# Mutating a nanobody against a SnoaL-like protein

The target is a SnoaL-like domain-containing protein from Alphaproteobacteria.

Target sequence: MAVPTEDEIRHFLHEQIELWNAGKREEQTALYRRFAAKELVIEYVGQPVGDGWRTFEHMWDTFGGKVRVEVDLMLVNGSEGACHHRNLRLASGVVNPSIETYRFEEGRLFIRYFYVPTPVQ

Starting nanobody, numbered sequentially along the chain: QVQLVESGGGLVQAGGSLTLSCVASGRTRGIYRMGWFRQAPGKEREFVAAIRRRDGSTNYADSVKGRFTISRDDAKNTVYLQMNSLKPEETAVYYCAARVVLRRGNIEIFHDYWGQGTQVTVSS

Co-folded model of the target and the binder:
Amino acid sequence: MAVPTEDEIRHFLHEQIELWNAGKREEQTALYRRFAAKELVIEYVGQPVGDGWRTFEHMWDTFGGKVRVEVDLMLVNGSEGACHHRNLRLASGVVNPSIETYRFEEGRLFIRYFYVPTPVQ
Amino acid sequence: QVQLVESGGGLVQAGGSLTLSCVASGRTRGIYRMGWFRQAPGKEREFVAAIRRRDGSTNYADSVKGRFTISRDDAKNTVYLQMNSLKPEETAVYYCAARVVLRRGNIEIFHDYWGQGTQVTVSS
């Protein structure tokens, strides 16, 4: 896929959350494959970067159907985007904020995930 | 900017059915999703169902799949929740919610609007 336009990036950012919340794993995987056919990189900031597709599958295996995501802010500029999310753990009601940045190249997607878990006091 | 009014709550026996309605008014053009949440006494507000305005796609909490159906009437800015085979543990205040997106240039900002809630009581 060529470098996505801003409108294609907005579509991706909206659709990925709706598919996640709906539990539509196969459809979300297909969406990611369309934008990251050549490479997917997912970095949890402060942790080593592993294989992006294994990270993607692990997120589904661990959190699929257990976390609902709400977008509070979305910013798209050129081939890059940034989102502020609230991540609601359904079993506990705990809400964790995250900031995610996205960089799109031709067939490549680079995600940086700033995720701060709620402190236990 | 958006007002939500729920109706249709009440007392129903276990196994029974109830339909909730939510009418949106005000600046409704920015609504991209409407849905239902519920809150039982002493519990967190939990997601029940949502419907996306653009294409009518739906999603449901696992606990209600197959028993509850969300639908819409776009001409009336109304969403409905058909609740079948109700269980006593589904006794709660049910809230209508609308997510509104405001786009200014390259920024989208999302706001939630909530109704006042309607009581649903499921007796044994």

All structures and effects here come from comparing computed models of the interface, not from measurement.

## 1. Glu108Tyr

In the template (the best design so far), CDR3's Glu108 hydrogen-bonds to the target's His14 and pairs backbones with its Met74, packing against both. Can tyrosine do this job?

Prediction: The modelled interface deteriorates sharply, and no reliable pose emerges. A bulky ring may be a poor substitute for the carboxylate beside His14.

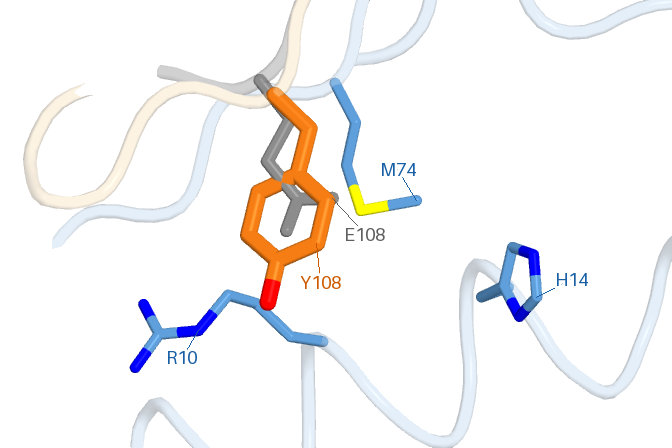
Glu108Tyr near the target's Arg10, His14 and Met74, with old side chains gray, new ones orange and target residues blue. Dashes in these pictures mark polar contacts in a single prediction; some don't hold up in repeat predictions, and the text doesn't count them.

## 2. Arg52Ser + Arg99Lys

CDR2's Arg52 forms a salt bridge with the target's Glu15 and rests on Glu18. CDR3's Arg99 bridges to the target's Glu70 and Asp72 and hydrogen-bonds to the Val71 backbone. What if both shrink?

Prediction: The mutant scores about level with the template, which stays. Ser52 only grazes Glu18. Lys99 loses Asp72 but holds Glu70 and Val71, suggesting that lysine covers much of arginine's role.

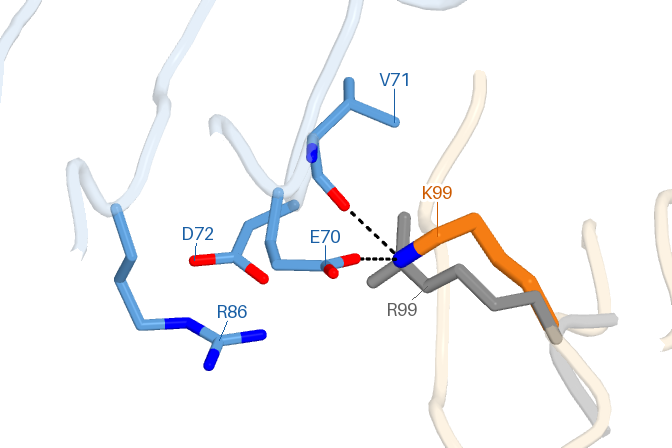
Arg99Lys with the target's Glu70, Val71, Asp72 and Arg86.

## 3. Val101Ala + Arg104Ser

Neither CDR3 residue touches the target consistently. Does trimming them matter?

Prediction: It is expected to hurt, and the model finds no dependable pose. Contacts do not explain this, though either residue might support the loop's shape.

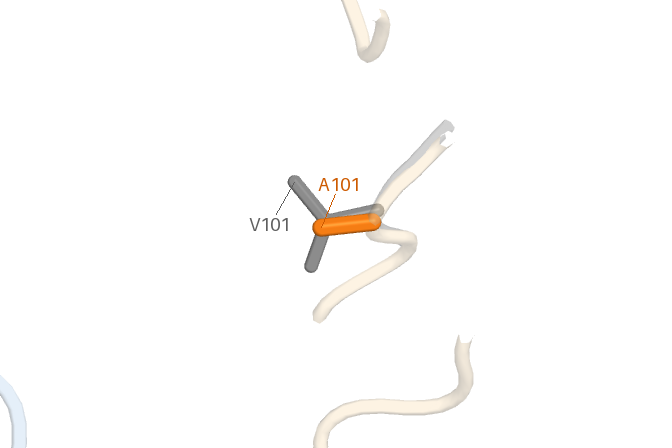
Val101Ala, with no target residue near enough to draw.

## 4. Ser57Leu + Arg99Lys + Asp112Tyr

CDR2's Ser57 has no steady contact. In CDR3, Arg99 engages the target's Glu70, Val71 and Asp72, while Asp112 pairs with the target's Arg86. How does this combination fare?

Prediction: The modelled interface improves, and the mutant becomes the template. Leu57 packs on the target's Glu18 and Ala22, Lys99 keeps Glu70 and Val71, and Tyr112 lies against Glu70 and hydrogen-bonds to it. The added packing may outweigh the lost salt bridges, but no single mutation can be credited.

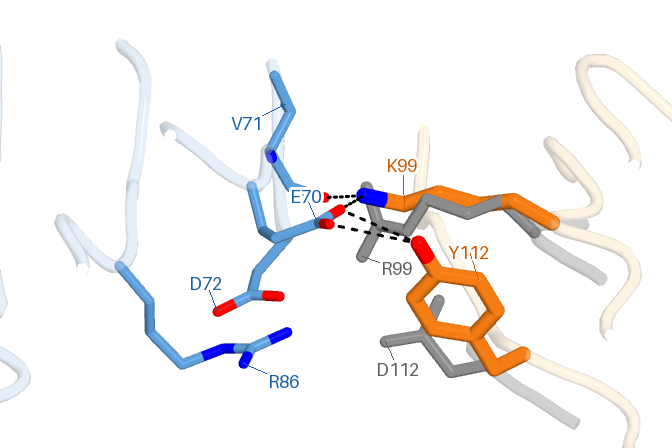
Arg99Lys and Asp112Tyr with the target's Glu70, Val71, Asp72 and Arg86.

## 5. Arg52Ser

Arg52 still contacts the target's Glu15 and Glu18. What does serine do alone on this template?

Prediction: The mutant scores far below the template, without a credible pose. Losing the Glu15 salt bridge is a plausible cause, but mutant 2 tolerated that loss, so the cost seems to depend on the surrounding sequence.

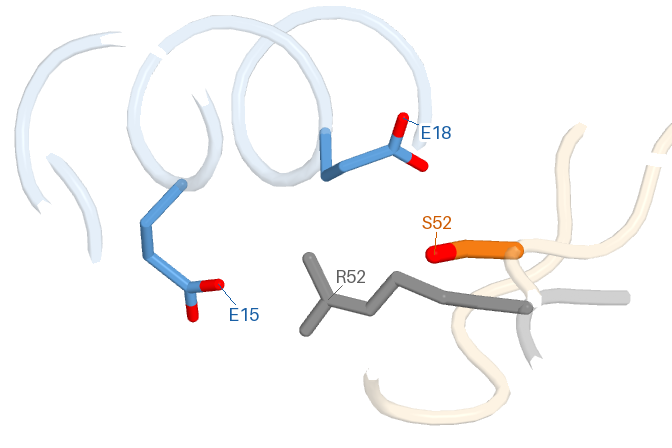
Arg52Ser beside the target's Glu15 and Glu18.

## 6. Tyr32Phe + Ile107Leu

CDR1's Tyr32 lies against the target's His14 and Glu18, and CDR3's Ile107 against its Leu75. What comes of two conservative swaps?

Prediction: They are expected to help, and both enter the template. Phe32 retains only Glu18, while Leu107 stays on Leu75. A subtly better nonpolar fit is possible, though the contacts show no clear cause.

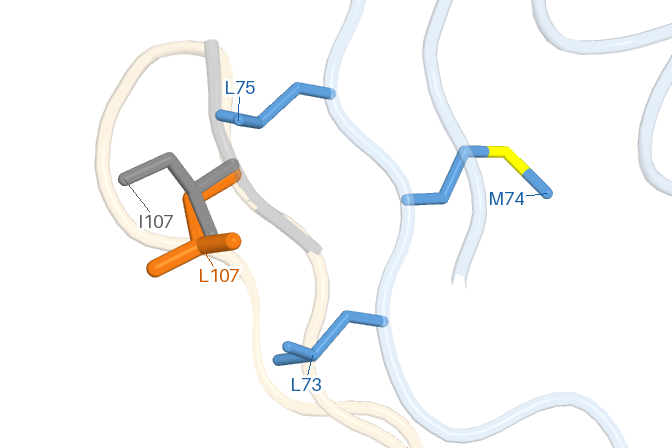
Ile107Leu with the target's Leu73, Met74 and Leu75.

## 7. Asn59Asp + Asn106Thr + Ile109Ala

CDR2's Asn59 touches the target's Asn21 and Ala22 and hydrogen-bonds to Arg68. In CDR3, Asn106 pairs backbones with the target's Val76, and Ile109 packs on its Leu73. What happens when all three change?

Prediction: The modelled interface deteriorates badly. Asp59 gains a salt bridge to Arg68 and Thr106 keeps the backbone bond, but Ala109 hardly reaches Leu73. Lost hydrophobic cover may contribute.

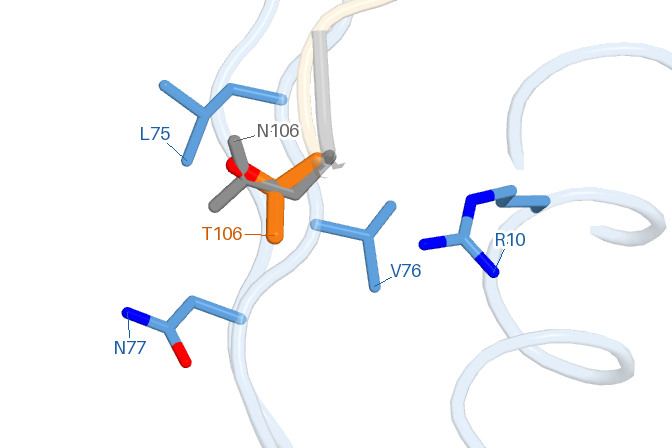
Asn106Thr among the target's Arg10, Leu75, Val76 and Asn77.

## 8. Asn106Phe + Phe110Tyr

Asn106 bonds to the target's Val76 backbone. Phe110, also in CDR3, nestles against the target's His14, Val71, Asp72 and Met74 and pairs backbones with Asp72. Is there room for larger residues?

Prediction: The pair is expected to hurt greatly, and no pose is trustworthy. A hydroxyl may not suit the partly hydrophobic seat of Phe110, although Phe106 could equally be responsible.

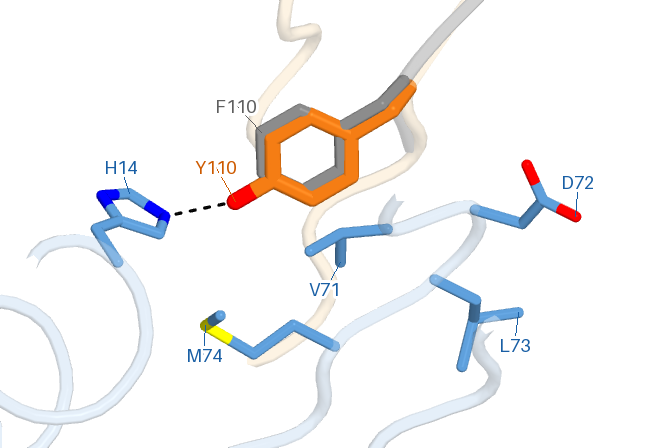
Phe110Tyr with the target's His14, Val71, Asp72 and Met74.

## 9. Leu57Ile + Tyr112Trp

Leu57 covers the target's Glu18 and Ala22, and Tyr112 packs and hydrogen-bonds with its Glu70. Can related side chains stand in?

Prediction: This mutant scores well below the template and cannot be placed with confidence. Earlier branching at 57 or a wider ring at 112 might spoil the fit.

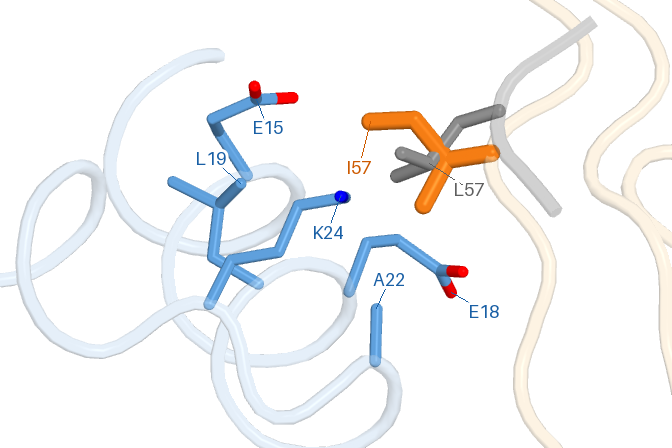
Leu57Ile near the target's Glu18, Leu19, Ala22 and Lys24.

## 10. Phe32Arg + Arg54Ser + Lys99Leu

Phe32 rests on the target's Glu18, CDR2's Arg54 forms a salt bridge with its Glu15, and Lys99 holds its Glu70 and Val71. What does rearranging the charges do?

Prediction: Little changes overall, and the template is kept. Arg32 merely brushes the target's His14, while Ser54 and Leu99 make no lasting contact. The binder's Phe110 gains the target's Leu73, but that scarcely explains why such losses are tolerated.

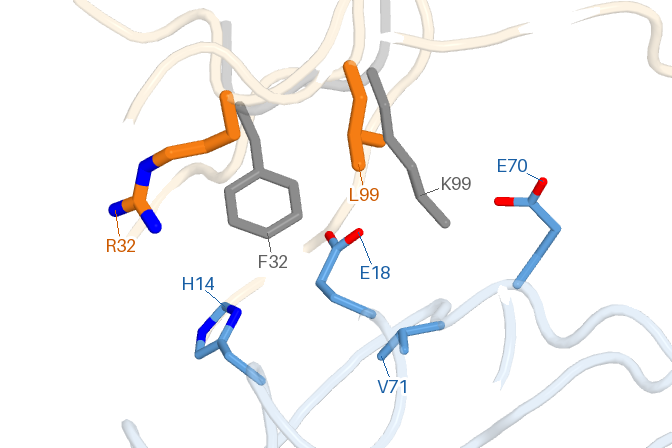
Phe32Arg and Lys99Leu with the target's His14, Glu18, Glu70 and Val71.

## 11. Arg33Lys

CDR1's Arg33 forms salt bridges with the target's Glu18 and Glu70, close to its like-charged Arg68. How does lysine compare?

Prediction: The modelled interface improves, so Lys33 joins the template. It keeps both bridges and adds packing on Glu18. Arg68 remains nearby, so the gain probably reflects the slimmer side chain's fit between the acids.

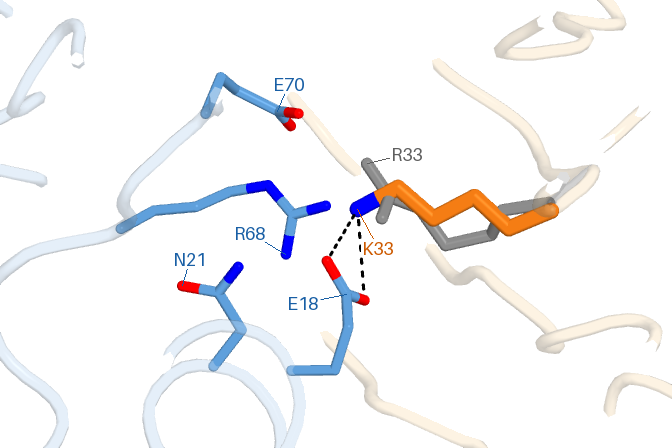
Arg33Lys among the target's Glu18, Asn21, Arg68 and Glu70.

## 12. Phe32Arg + Glu108Tyr

Phe32 touches the target's Glu18, while Glu108 bonds to its His14 and the Met74 backbone. What do arginine and tyrosine bring together?

Prediction: They are expected to hurt considerably. Arg32 barely meets His14. Tyr108 packs on the target's Arg10 and Met74 but loses the His14 bond, and the binder's Asn106 lets go of the target's Val76. Given mutant 1, tyrosine is the likelier cause.

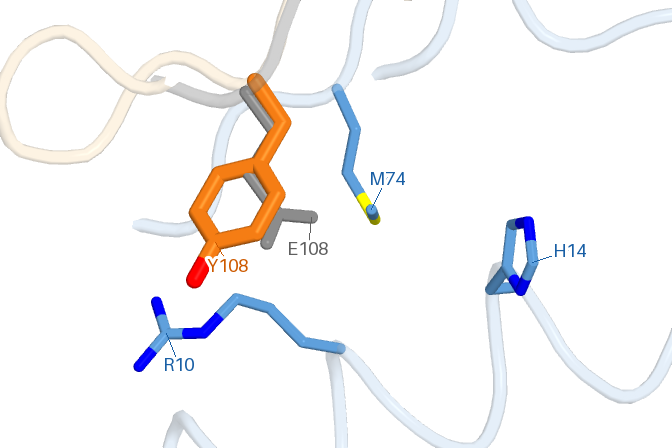
Glu108Tyr beside the target's Arg10, His14 and Met74.

## 13. Arg103Phe + Ile109Lys

CDR3's Arg103 leans on the target's Arg10 despite their like charges, and Ile109 now only skims its Asp72. What if the positive charge moves from 103 to 109?

Prediction: The mutant scores below the template. Phe103 has no stable contact, and Lys109 lies on the target's hydrophobic Leu73. The binder's Glu108 gains a salt bridge to Arg10, but Phe110 loses the target's Met74. Lost packing may outweigh the better electrostatics.

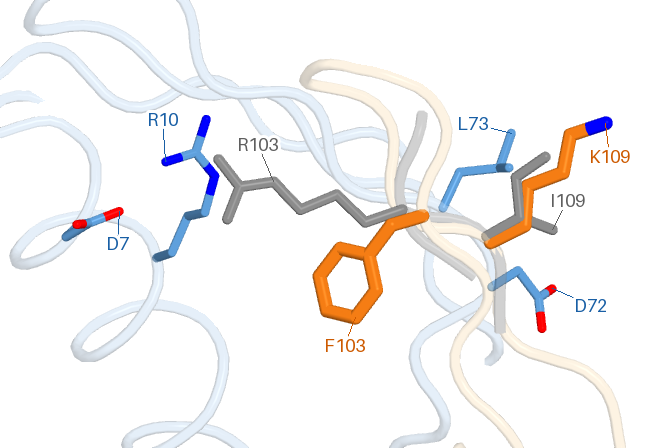
Arg103Phe and Ile109Lys with the target's Asp7, Arg10, Asp72 and Leu73.

## 14. Phe32Tyr + Arg54Gln + Arg103Lys

Phe32, Arg54 and Arg103 meet the target's Glu18, Glu15 and Arg10, respectively. How do tyrosine, glutamine and lysine perform there?

Prediction: The modelled interface deteriorates markedly, although Tyr32 hydrogen-bonds to Glu18 and regains the target's His14. Gln54 scarcely reaches Glu15, and Lys103 remains near Arg10 without packing on it. These losses may add up, since mutant 10 managed without the Arg54 salt bridge.

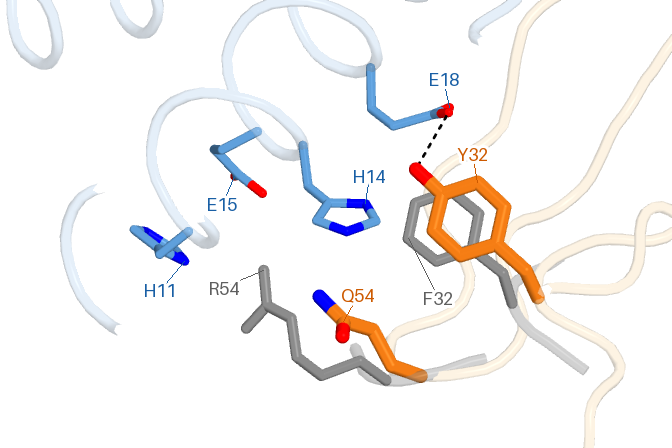
Phe32Tyr and Arg54Gln with the target's His11, His14, Glu15 and Glu18.

## 15. Arg54Asn + Glu108Gln

Arg54 pairs with the target's Glu15, and Glu108 with its His14 and Met74. Can neutral amides replace both charges?

Prediction: The mutant falls far below the template. Asn54 loses steady contact, while Gln108 keeps both hydrogen bonds and packs on Met74. The negative charge at 108, near the target's Arg10, may therefore matter, though its effect is not isolated.

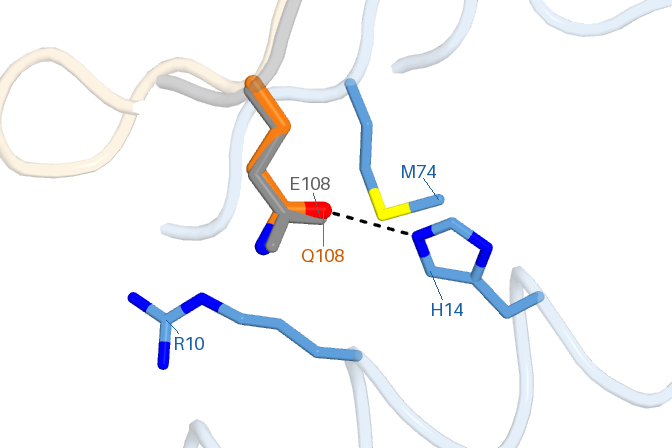
Glu108Gln with the target's Arg10, His14 and Met74.

## 16. Lys99Ser + Asn106Phe

Lys99 engages the target's Glu70 and Val71, and Asn106 its Val76 backbone. What follows from shrinking one and enlarging the other?

Prediction: A large drop is expected. Ser99 makes no regular contact, and the binder's Tyr112 shifts its hydrogen bond from Glu70 to the Val71 backbone. Phe106 keeps Val76 and touches the target's Asn77. It also appeared in mutant 8, making it suspect without proving it harmful.

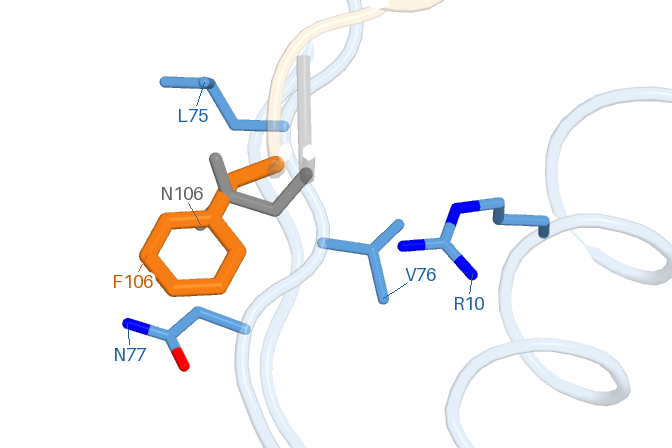
Asn106Phe near the target's Arg10, Leu75, Val76 and Asn77.

## 17. Asn59Asp + Tyr112Gly

Asn59 sits against the target's Asn21 and Ala22, and Tyr112 against its Glu70. What is the effect of adding an acid and removing a ring?

Prediction: The modelled interface holds roughly steady, and the template stands. Asp59 keeps its packing and forms a salt bridge with the target's Arg68, perhaps offsetting the contacts that Gly112 gives up.

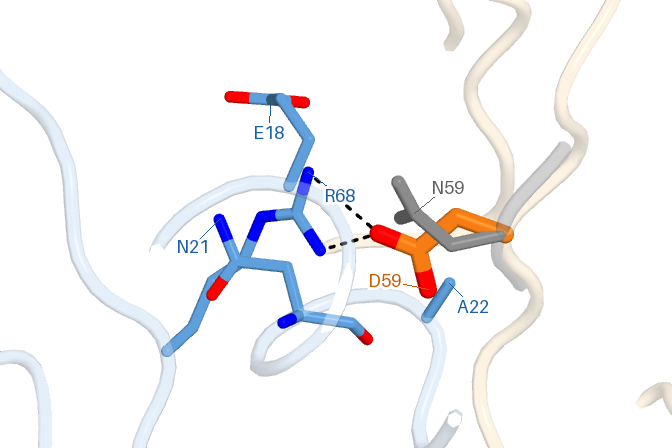
Asn59Asp with the target's Glu18, Asn21, Ala22 and Arg68.

## 18. Leu57Gln + Lys99Asn

Leu57 packs on the target's Glu18 and Ala22, while Lys99 bonds to its Glu70 and Val71. Do polar amides suit these sites?

Prediction: They are expected to hurt substantially. Gln57 only brushes the target, Asn99 has no consistent partner, and the binder's Lys33 and Phe110 lose some packing. As leucine at 99 was tolerated in mutant 10, losing the hydrophobic contact at 57 may be important.

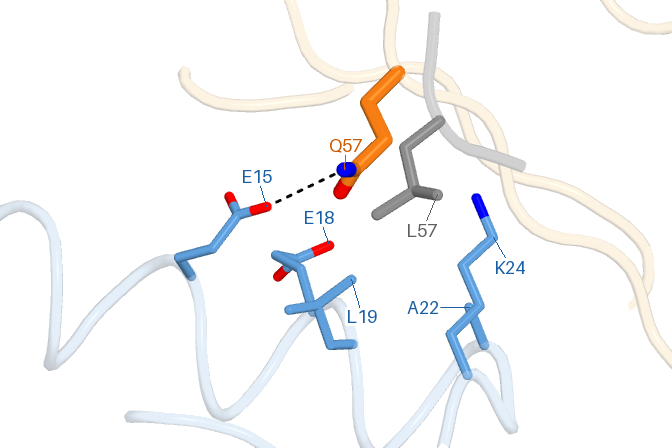
Leu57Gln near the target's Glu18, Leu19, Ala22 and Lys24.

## What does this target want from a binder?

The best design is mutant 11, carrying Tyr32Phe + Arg33Lys + Ser57Leu + Arg99Lys + Ile107Leu + Asp112Tyr. It scores far above the start, with a confidently modelled interface.

Final sequence: QVQLVESGGGLVQAGGSLTLSCVASGRTRGIFKMGWFRQAPGKEREFVAAIRRRDGLTNYADSVKGRFTISRDDAKNTVYLQMNSLKPEETAVYYCAAKVVLRRGNLEIFHYYWGQGTQVTVSS

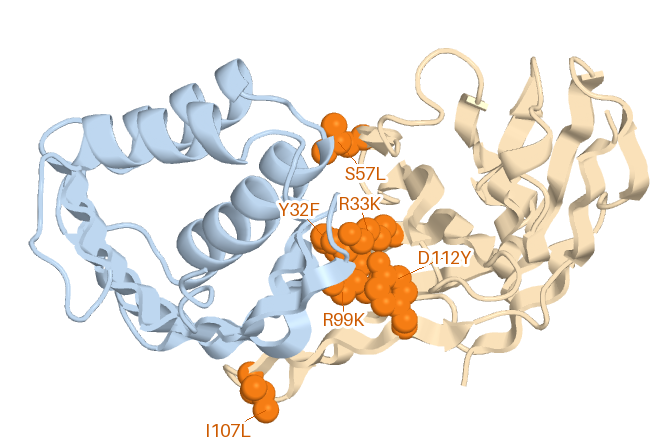
The final complex, with the target pale blue, the binder pale orange and side chains that differ from the start as orange spheres.

The predictions favor positive side chains facing the target's acidic Glu15, Glu18 and Glu70, particularly the binder's Lys33 and Arg52. Arg54, Lys99 and Tyr112 also engage these acids but are replaceable in some combinations. Nonpolar Phe32 and Leu57 suit the target's helix around Glu18 and Ala22.

In CDR3, they favor backbone pairing with the target's strand through Asn106, Glu108 and Phe110. The preferred side chains are glutamate at 108 beside the target's His14, leucine at 107 over its Leu73 and Leu75, and phenylalanine at 110 against its Val71 and Met74.

They argue most directly against tyrosine at 108 and, in the later template, serine at 52. More tentatively, they disfavor phenylalanine at 106, replacing Leu57, Arg103 or Ile109, and trimming Val101 and Arg104 together.